# Holding a greasy, charged groove on an ImmA/IrrE family metallo-endopeptidase

What does this site ask of a binder? The target is a bacterial ImmA/IrrE family metallo-endopeptidase, and the patch in question mixes aromatic strands, a leucine-rich loop, scattered lysines and exposed polar backbone. A binder has to cover the greasy parts while still answering the charges and the unpaired polar groups. The partner here is a 63-residue minibinder that meets the site with an N-terminal loop, helix 1 and helix 3. No experiment stands behind any of this: the structures are computed, and so is every effect on binding.

The target sequence: MLYERLESLEKSTDFGLNKRPLGYGDFKRICKKYQIFVQEKPLLSELKGIFTWYGENPYICISSRLPERERTFIAFCELGHFFLHDRSNHFFTKMQDKWQLGEMEYHTRVFAQLAIVPTPDLIEIFNKRREARKPMNFRYLSELTELYHTTFQIMDSRLRIFYDYIFTRPDVLGHKESLLA

The starting design: MSLNDYLSDEEANEFVEEVQKLIADGKEEEAIELLRKMVPQFSEDEIKVIFDVLKDAVKKFDN

Computed backbone of the complex, before any changes:
């Protein structure tokens, strides 16, 4: 299962996956550590990133045309291919279609969302909001978006994954009745 | 978009390896034609950009 793989990856690596918010600088640091060659090029509007291998040399190209926050997300998606998908990896990431999302692309989106917005952060935020009886509304979602230097779409998707997670594992909140609010 | 959305993992590997081999052999028109054939959902401009990226990778790692 994807989440079991991601938990294993959190434990087996030391770059902070799902432990602290990661940014584009962290992406470059991780790539340097794992000898992943990274290039930024002005790709066309529909083509956002490329992950490929030349022999045993992993290679990532990120579109320099992307807004900073989307660029960070795409960068962690391409990095997700390196960690989650073995040797069969040639990916040309385009503007996202939800109708035919492949399993591997879904995996890297979850990976990237965990890198940018960690579960422990969301647990703390959720508990504080619930204790204060404050709703998780659009205005607060916009605040989270700015706090994590991401986009509204990415933050919204991250929260949906988080809600699914706490629904199946309510003990991680420490207060079971807070799931009922 | 992943090639694996349209091809098996084995097919995607074979495709990209062949394109890269054609580039390394200096057969650039053949590499572009193969890209055009295998990913017809991409525009001519997108194919050219993908080709340039793959060529840069070959150049980086072949010297």
């Amino acid at each position: 299962m994807l989440y079991e793989r991601l938990e294993s990856l959190e434990k087996s690596t030391d770059f902070g996956l799902n432990k602290r918010p990661l940014g584009y600088g962290d992406f470059k640091r991780i790539c340097k550590k794992y000898q992943i060659f990274v290039q930024e090029k002005p790709l066309l509007s529909e083509l956002k990133g490329i992950f490929t291998w030349y022999g045993e040399n992993p290679y990532i190209c990120i579109s320099s045309r992307l807004p900073e926050r989307e660029r960070t997300f795409i960068a962690f998606c391409e990095l997700g291919h390196f960690f989650l998908h073995d040797r069969s990896n040639h990916f040309f990431t385009k503007m996202q279609d939800k109708w035919q999302l492949g399993e591997m692309e879904y995996h890297t989106r979850v990976f990237a969302q965990l890198a940018i917005v960690p579960t422990p952060d969301l647990i703390e935020i959720f508990n504080k909001r619930r204790e204060a009886r404050k709703p998780m509304n659009f205005r607060y979602l916009s605040e989270l978006t700015e706090l994590y230097h991401t986009t509204f779409q990415i933050m919204d998707s991250r929260l949906r994954i988080f809600y699914d997670y706490i629904f199946t594992r309510p003990d991680v909140l420490g207060h079971k009745e807070s799931l009922l609010a | 978009m992943s090639l694996n959305d349209y091809l098996s993992d084995e097919e995607a590997n074979e495709f990209v390896e062949e394109v890269q081999k054609l580039i390394a052999d200096g057969k650039e028109e053949e590499a572009i034609e193969l890209l055009r054939k295998m990913v017809p959902q991409f525009s001519e401009d997108e194919i050219k950009v993908i080709f340039d990226v793959l060529k840069d990778a070959v150049k980086k790692f072949d010297n």

Each design below is compared with the working design, meaning the best one so far.

## Helix 3 on the aromatic strands, and the N-terminal loop

Q: Where does the V49I + F61H design stand relative to the working design in predicted binding?

A: Behind it, the model says. Both positions are on helix 3. In the starting design V49 sits against the target's L43, L44 and L47, while F61 covers F37, Y54, N57 and Y59. The new contacts can't be read with confidence. One possible reason is that histidine, smaller and more polar than phenylalanine, suits this aromatic patch less well, but the two replacements aren't separated.

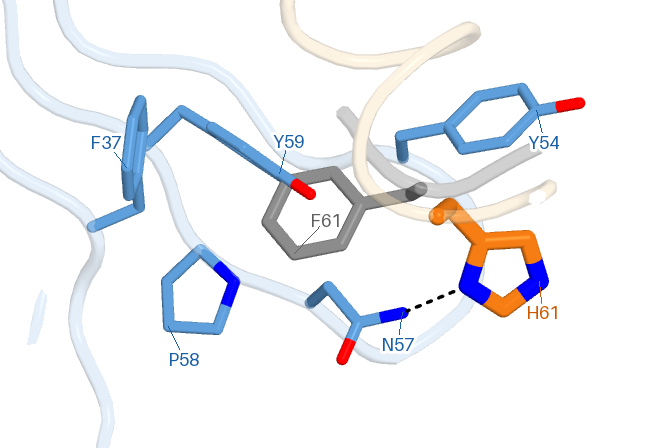
Close-up of F61H, with the old side chain in gray, the new one in orange and the target's F37, Y54, N57, P58 and Y59 in blue. Throughout, dashed lines are the polar contacts of just the one model drawn; the text goes by what most predictions agree on, which may be fewer bonds.

Q: Does the M1W + N13L design outperform the working design at binding?

A: No, the two are predicted to perform alike, so the working design stays. In the loop, W1 keeps the backbone pairing with the target's F92 and adds packing on F92 and K94, plus a backbone hydrogen bond to E105. On helix 1, L13 loses N13's hydrogen bond to H90 and its packing on S88. Perhaps the gain and the loss offset each other, since leucine's side chain cannot hydrogen-bond.

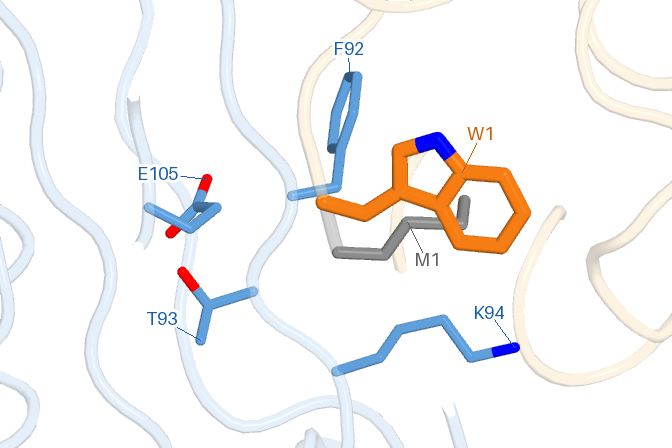
Close-up of M1W, showing the target's F92, T93, K94 and E105.

Q: Would you keep the D9N + A24Y + K60R design or drop it?

A: Either way; predicted binding doesn't shift, and the working design is unchanged. On helix 1, N9 gives up D9's hydrogen bond to the target's S88, and Y24 touches Y54 as lightly as A24 did. On helix 3, R60 rests on F37 just as K60 does, perhaps because both have long, positively charged side chains.

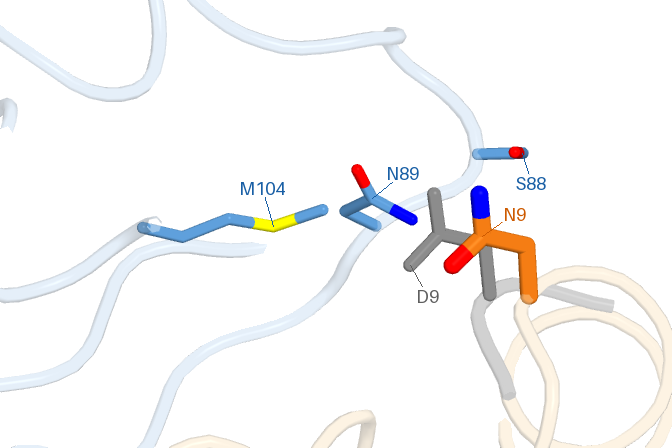
Close-up of D9N, showing the target's S88, N89 and M104.

Q: How does N4I + A24Y + A57F change affinity for the target?

A: It probably lowers it, and by a lot. N4, in the loop, has only slight contact with the target's S88 and H90, and A24 has little with Y54. A57, on helix 3, lies directly against Y59. None of the new contacts can be placed with confidence. Phenylalanine is far bulkier than alanine, so crowding at position 57 is a plausible cause, though N4I could also be responsible.

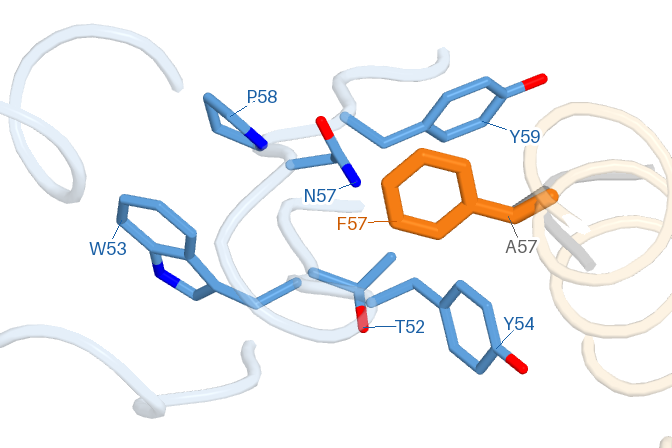
Close-up of A57F, showing the target's T52, W53, Y54, N57, P58 and Y59.

## Helix 3 over the leucine loop

Q: Is the L3I + V49D + D62N design a gain or a loss for binding, in your view?

A: Seemingly a gain, and a large one by prediction; all three replacements are carried forward. I3 still packs on the target's F92, and N62 still packs on and hydrogen-bonds to Y54. The clearest change is on helix 3, where D49 stays against L43 and L44 and adds hydrogen bonds to S45 and to the backbone of L44 and S45. A polar, charged side chain can use those groups where valine could not, which may explain much of the gain, but no design tests it alone.

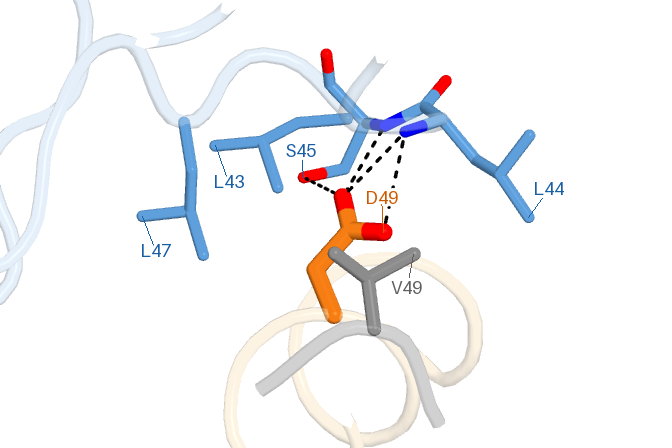
Close-up of V49D, showing the target's L43, L44, S45 and L47.

Q: Where does the A24F + V39I design stand relative to the working design?

A: Ahead of it, by prediction, and both replacements are carried forward. V39, in the loop before helix 3, has no steady contact with the target, whereas I39 packs on F92. F24, on helix 1, touches Y54 no more than A24 did. The extra greasy contact from the larger isoleucine is a reasonable explanation, but the pair is only seen together.

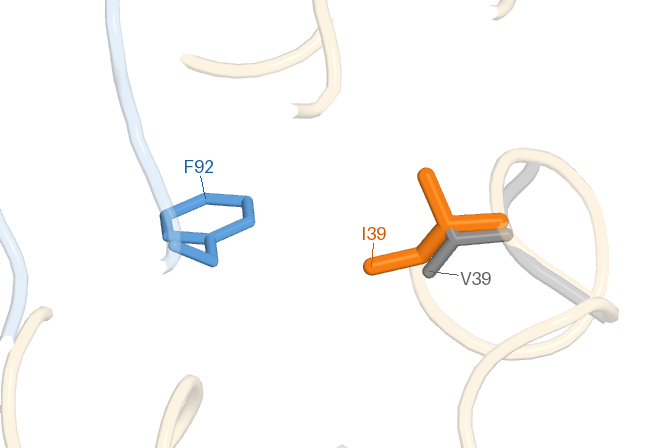
Close-up of V39I, showing the target's F92.

Q: Does the D5N + D9N design outperform the working design?

A: No, they are predicted to perform alike, and the working design stays. N5 loses a faint loop contact with the target's G102. On helix 1, D9 now hydrogen-bonds to N89, and N9 lets that go. D9N also appears in an earlier level result, so this hydrogen bond, near the negatively charged D86, may be worth little.

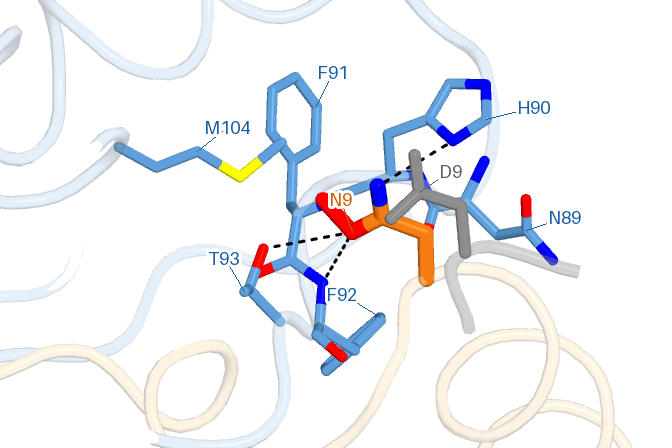
Close-up of D9N, showing the target's N89, H90, F91, F92, T93 and M104.

Q: Would you keep the N4M + E46L design or drop it?

A: Drop it; predicted binding suffers. On helix 3, the binder's E46 forms a salt bridge with the target's K94, and L46 keeps only the packing on S45 and L47. In the loop, M4 loses N4's packing on N89, and nearby S2 and I3 come away from F91, H90 and F92. Leucine has no charge to offer the lysine, a likely part of the loss.

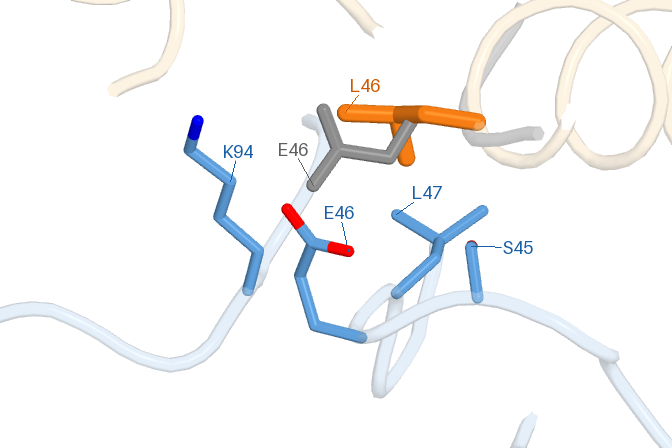
Close-up of E46L, showing the target's S45, E46, L47 and K94.

Q: How does I3Y + D49Y change affinity for the target?

A: It probably lowers it, severely. Y49 still packs on the target's L43 and L44 but loses every hydrogen bond D49 made to L44 and S45. Y3 gives up I3's packing on H90 and F92 for a slight touch on Q100. The whole pose shifts, so the blame can't be divided, though the bulk of two added tyrosines may be what disturbs it.

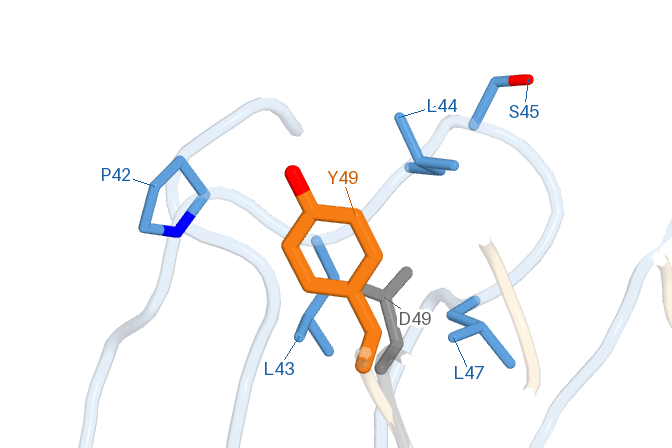
Close-up of D49Y, showing the target's P42, L43, L44, S45 and L47.

## Charges facing the lysines

Q: Is the M1G + V16G + D56W design a gain or a loss for binding, in your view?

A: Seemingly a loss, in the model. G1 and G16 drop the packing that M1 has on the target's K94 and V16 has on H90. On helix 3, D56 pairs with K41 through a salt bridge and hydrogen-bonds to Q39, while W56 merely packs on K41. All three replacements remove something, and an uncharged tryptophan can't replace the salt bridge.

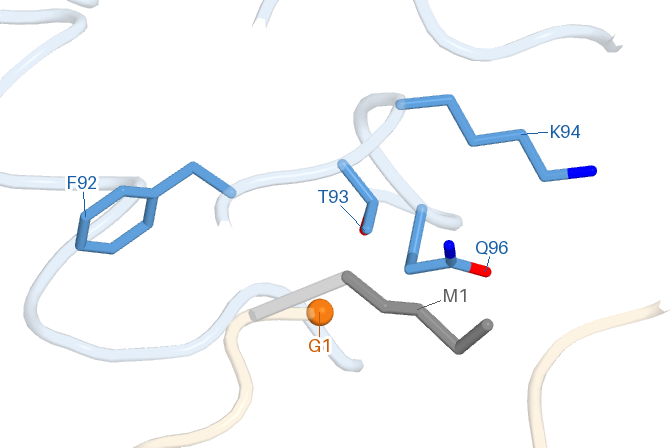
Close-up of M1G, showing the target's F92, T93, K94 and Q96.

Q: Where does the N13S + D56A + F61L design stand relative to the working design?

A: Behind it, by prediction. A56 loses the salt bridge to the target's K41 and the hydrogen bond to Q39. On helix 1, S13 keeps the packing on S88 but not the hydrogen bond to H90. L61 still covers F37, Y54 and N57, but no longer Y59. The lost charge at position 56 is a fair suspect, though not a proven one.

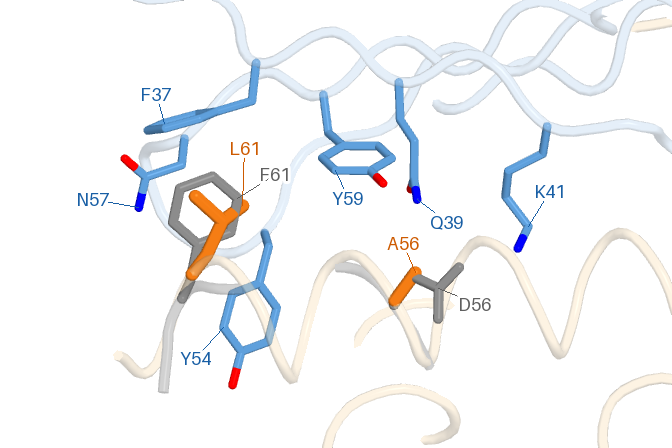
Close-up of F61L and D56A, showing the target's F37, Q39, K41, Y54, N57 and Y59.

Q: Does the N13H + F24P + E46R design outperform the working design?

A: No, it is predicted to underperform. R46 can't pair with the target's K94, so it turns to the target's own E46 instead. H13 loses N13's contacts with S88 and H90, and P24 loses the slight touch on Y54. The pose shifts, and S2 and I3 leave F91, H90 and F92. Putting a positive charge near a lysine may contribute, but proline within helix 1 is another suspect.

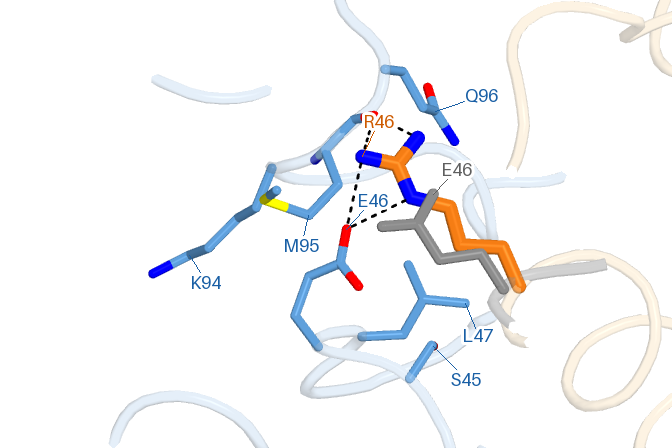
Close-up of E46R, showing the target's S45, E46, L47, K94, M95 and Q96.

## The N-terminal loop and both helices

Q: Would you keep the N4T + D5T design or drop it?

A: Either way; predicted binding doesn't shift, and the working design stays. T4 packs on the target's N89 as N4 does, while T5 loses a faint touch on G102. I3 also loses its packing on H90, seemingly at little cost. Threonine is close to asparagine in size and also polar, which may be why position 4 tolerates it.

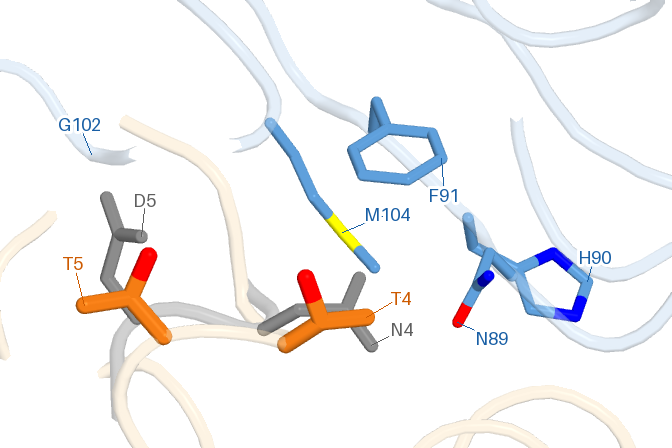
Close-up of N4T and D5T, showing the target's N89, H90, F91, G102 and M104.

Q: How does Q20R + F24E + D56E change affinity for the target?

A: It probably lowers it. E56 keeps D56's charge but only grazes the target's Q39 and K41, so the salt bridge is gone. On helix 1, R20 loses Q20's hydrogen bond to the backbone of W53, while E24 gains one to Y54. The longer glutamate may fit less well at position 56, but the loss at position 20 could matter as much.

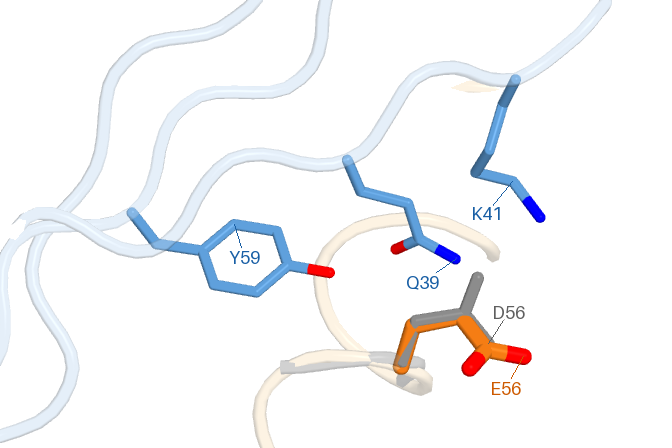
Close-up of D56E, showing the target's Q39, K41 and Y59.

Q: Is the N4S + E46L design a gain or a loss for binding, in your view?

A: Seemingly a loss, by prediction. L46 again gives up the salt bridge to the target's K94, and S4 loses N4's packing on N89. S2, I3 and F42 each lose a contact too. E46L now sits in two losing designs with different partners at position 4, which makes the missing charge a stronger suspect without settling the matter.

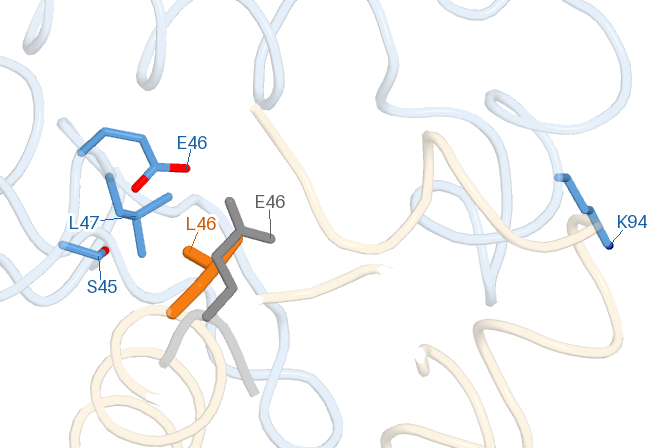
Close-up of E46L, showing the target's S45, E46, L47 and K94.

Q: Where does the E46R + D52Y + N62D design stand relative to the working design?

A: Behind it, the model predicts. R46 once more swaps the target's K94 for the target's E46. Y52 touches K41 as lightly as D52 did, and D62 loses N62's hydrogen bond to Y54. The pose shifts and the N-terminal loop loses packing. The reversed charge at position 46 fits the result, as it does in the earlier E46R design.

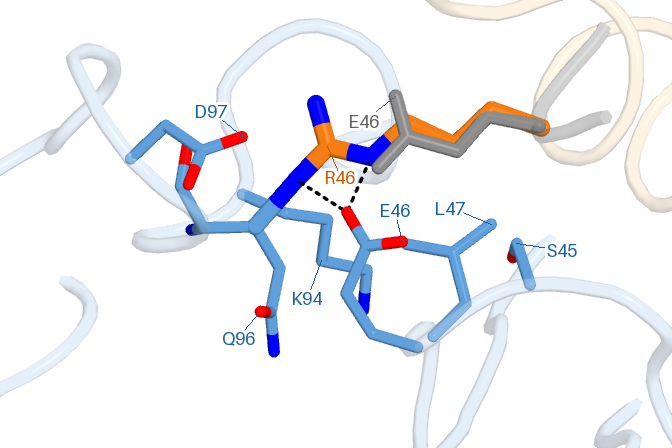
Close-up of E46R, showing the target's S45, E46, L47, K94, Q96 and D97.

Q: Does the D49T + K60R design outperform the working design?

A: No, it is predicted to underperform. T49 packs on the target's L43 and L47 but makes none of D49's hydrogen bonds to L44 and S45. R60 keeps F37 and loses Y59, and D56 loses its hydrogen bond to Q39. K60R is also part of an earlier level design, so the shorter, uncharged threonine looks the likelier cause.

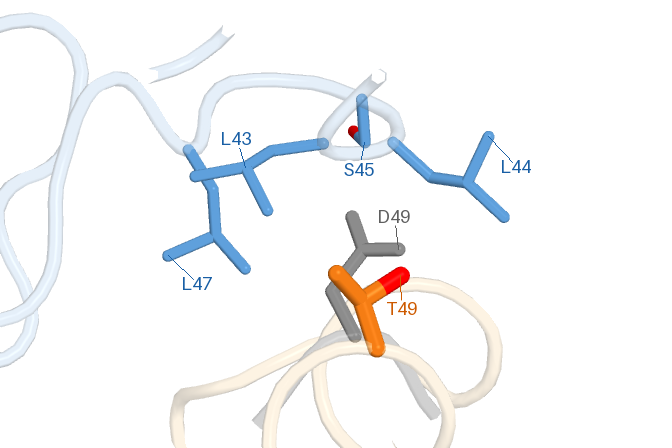
Close-up of D49T, showing the target's L43, L44, S45 and L47.

Q: Would you keep the N4Y + F42Y design or drop it?

A: Keep it; predicted binding improves, and both replacements are carried forward. In the loop, Y4 packs on the target's N89, F91 and M104 and hydrogen-bonds to N89 and the backbone of H90. Y42 keeps F42's packing on L47 and F92, then adds K94 and a hydrogen bond to the backbone of F92. Tyrosine pairs an aromatic ring with a polar hydroxyl, which suits this mixed surface, though the two shares can't be separated.

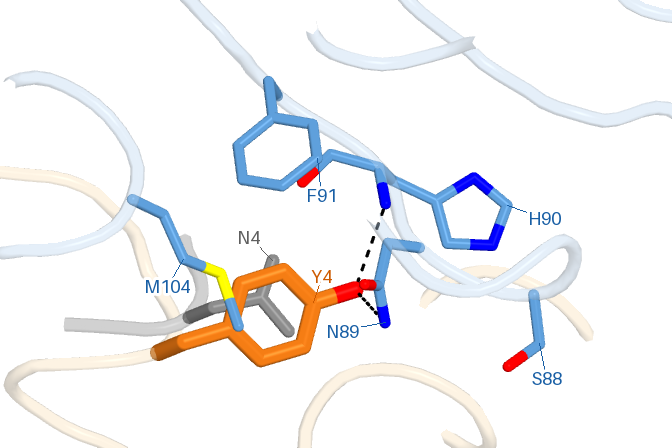
Close-up of N4Y, showing the target's S88, N89, H90, F91 and M104.

This last design is the best overall, and it is predicted to bind far better than the start. It carries L3I, N4Y, A24F, V39I, F42Y, V49D and D62N.

The final design: MSIYDYLSDEEANEFVEEVQKLIFDGKEEEAIELLRKMIPQYSEDEIKDIFDVLKDAVKKFNN

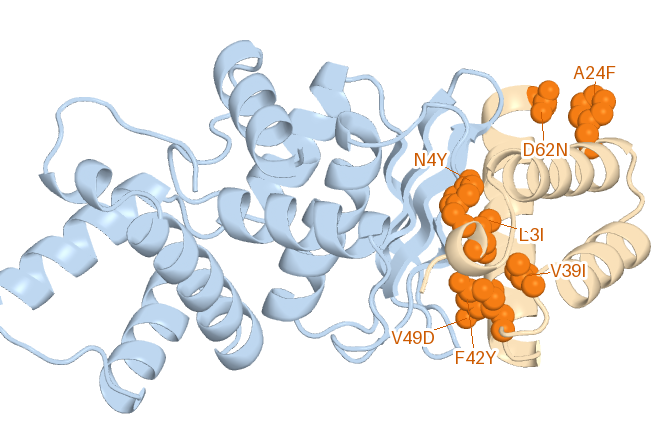
The whole final complex, with the target in pale blue, the binder in pale orange and the side chains that differ from the start as orange spheres.

## What this target wants from a binder

Q: Which positions carry the interface, and what does each need?

A: The predictions favor acids on helix 3. D49 answers S45 and the backbone of the leucine loop, E46 pairs with K94, and D56 pairs with K41. Every replacement tried at these three positions after D49 arrives belongs to a losing design, though always with company. Even glutamate at position 56 gives up the salt bridge.

The N-terminal loop and the loop before helix 3 seem to want greasy or aromatic side chains against F91 and F92, ideally with a polar group as well: I3, Y4, I39 and Y42 in the final design. At the far end of helix 3, F61 covers the aromatic strands, and both H61 and L61 occur in losing designs. A57 is best left small, judging by one heavy loss with several possible causes.

Q: What is best avoided?

A: The predictions speak against removing or reversing the charge opposite K94 or K41, and against bulk that comes at the cost of D49's hydrogen bonds. Position 9 looks forgiving, since D9N comes out level twice. Position 24 stays unclear, as its contact is mostly slight. Nearly all these lessons come from replacements made together, so they are best read as strong hints to be tested one at a time.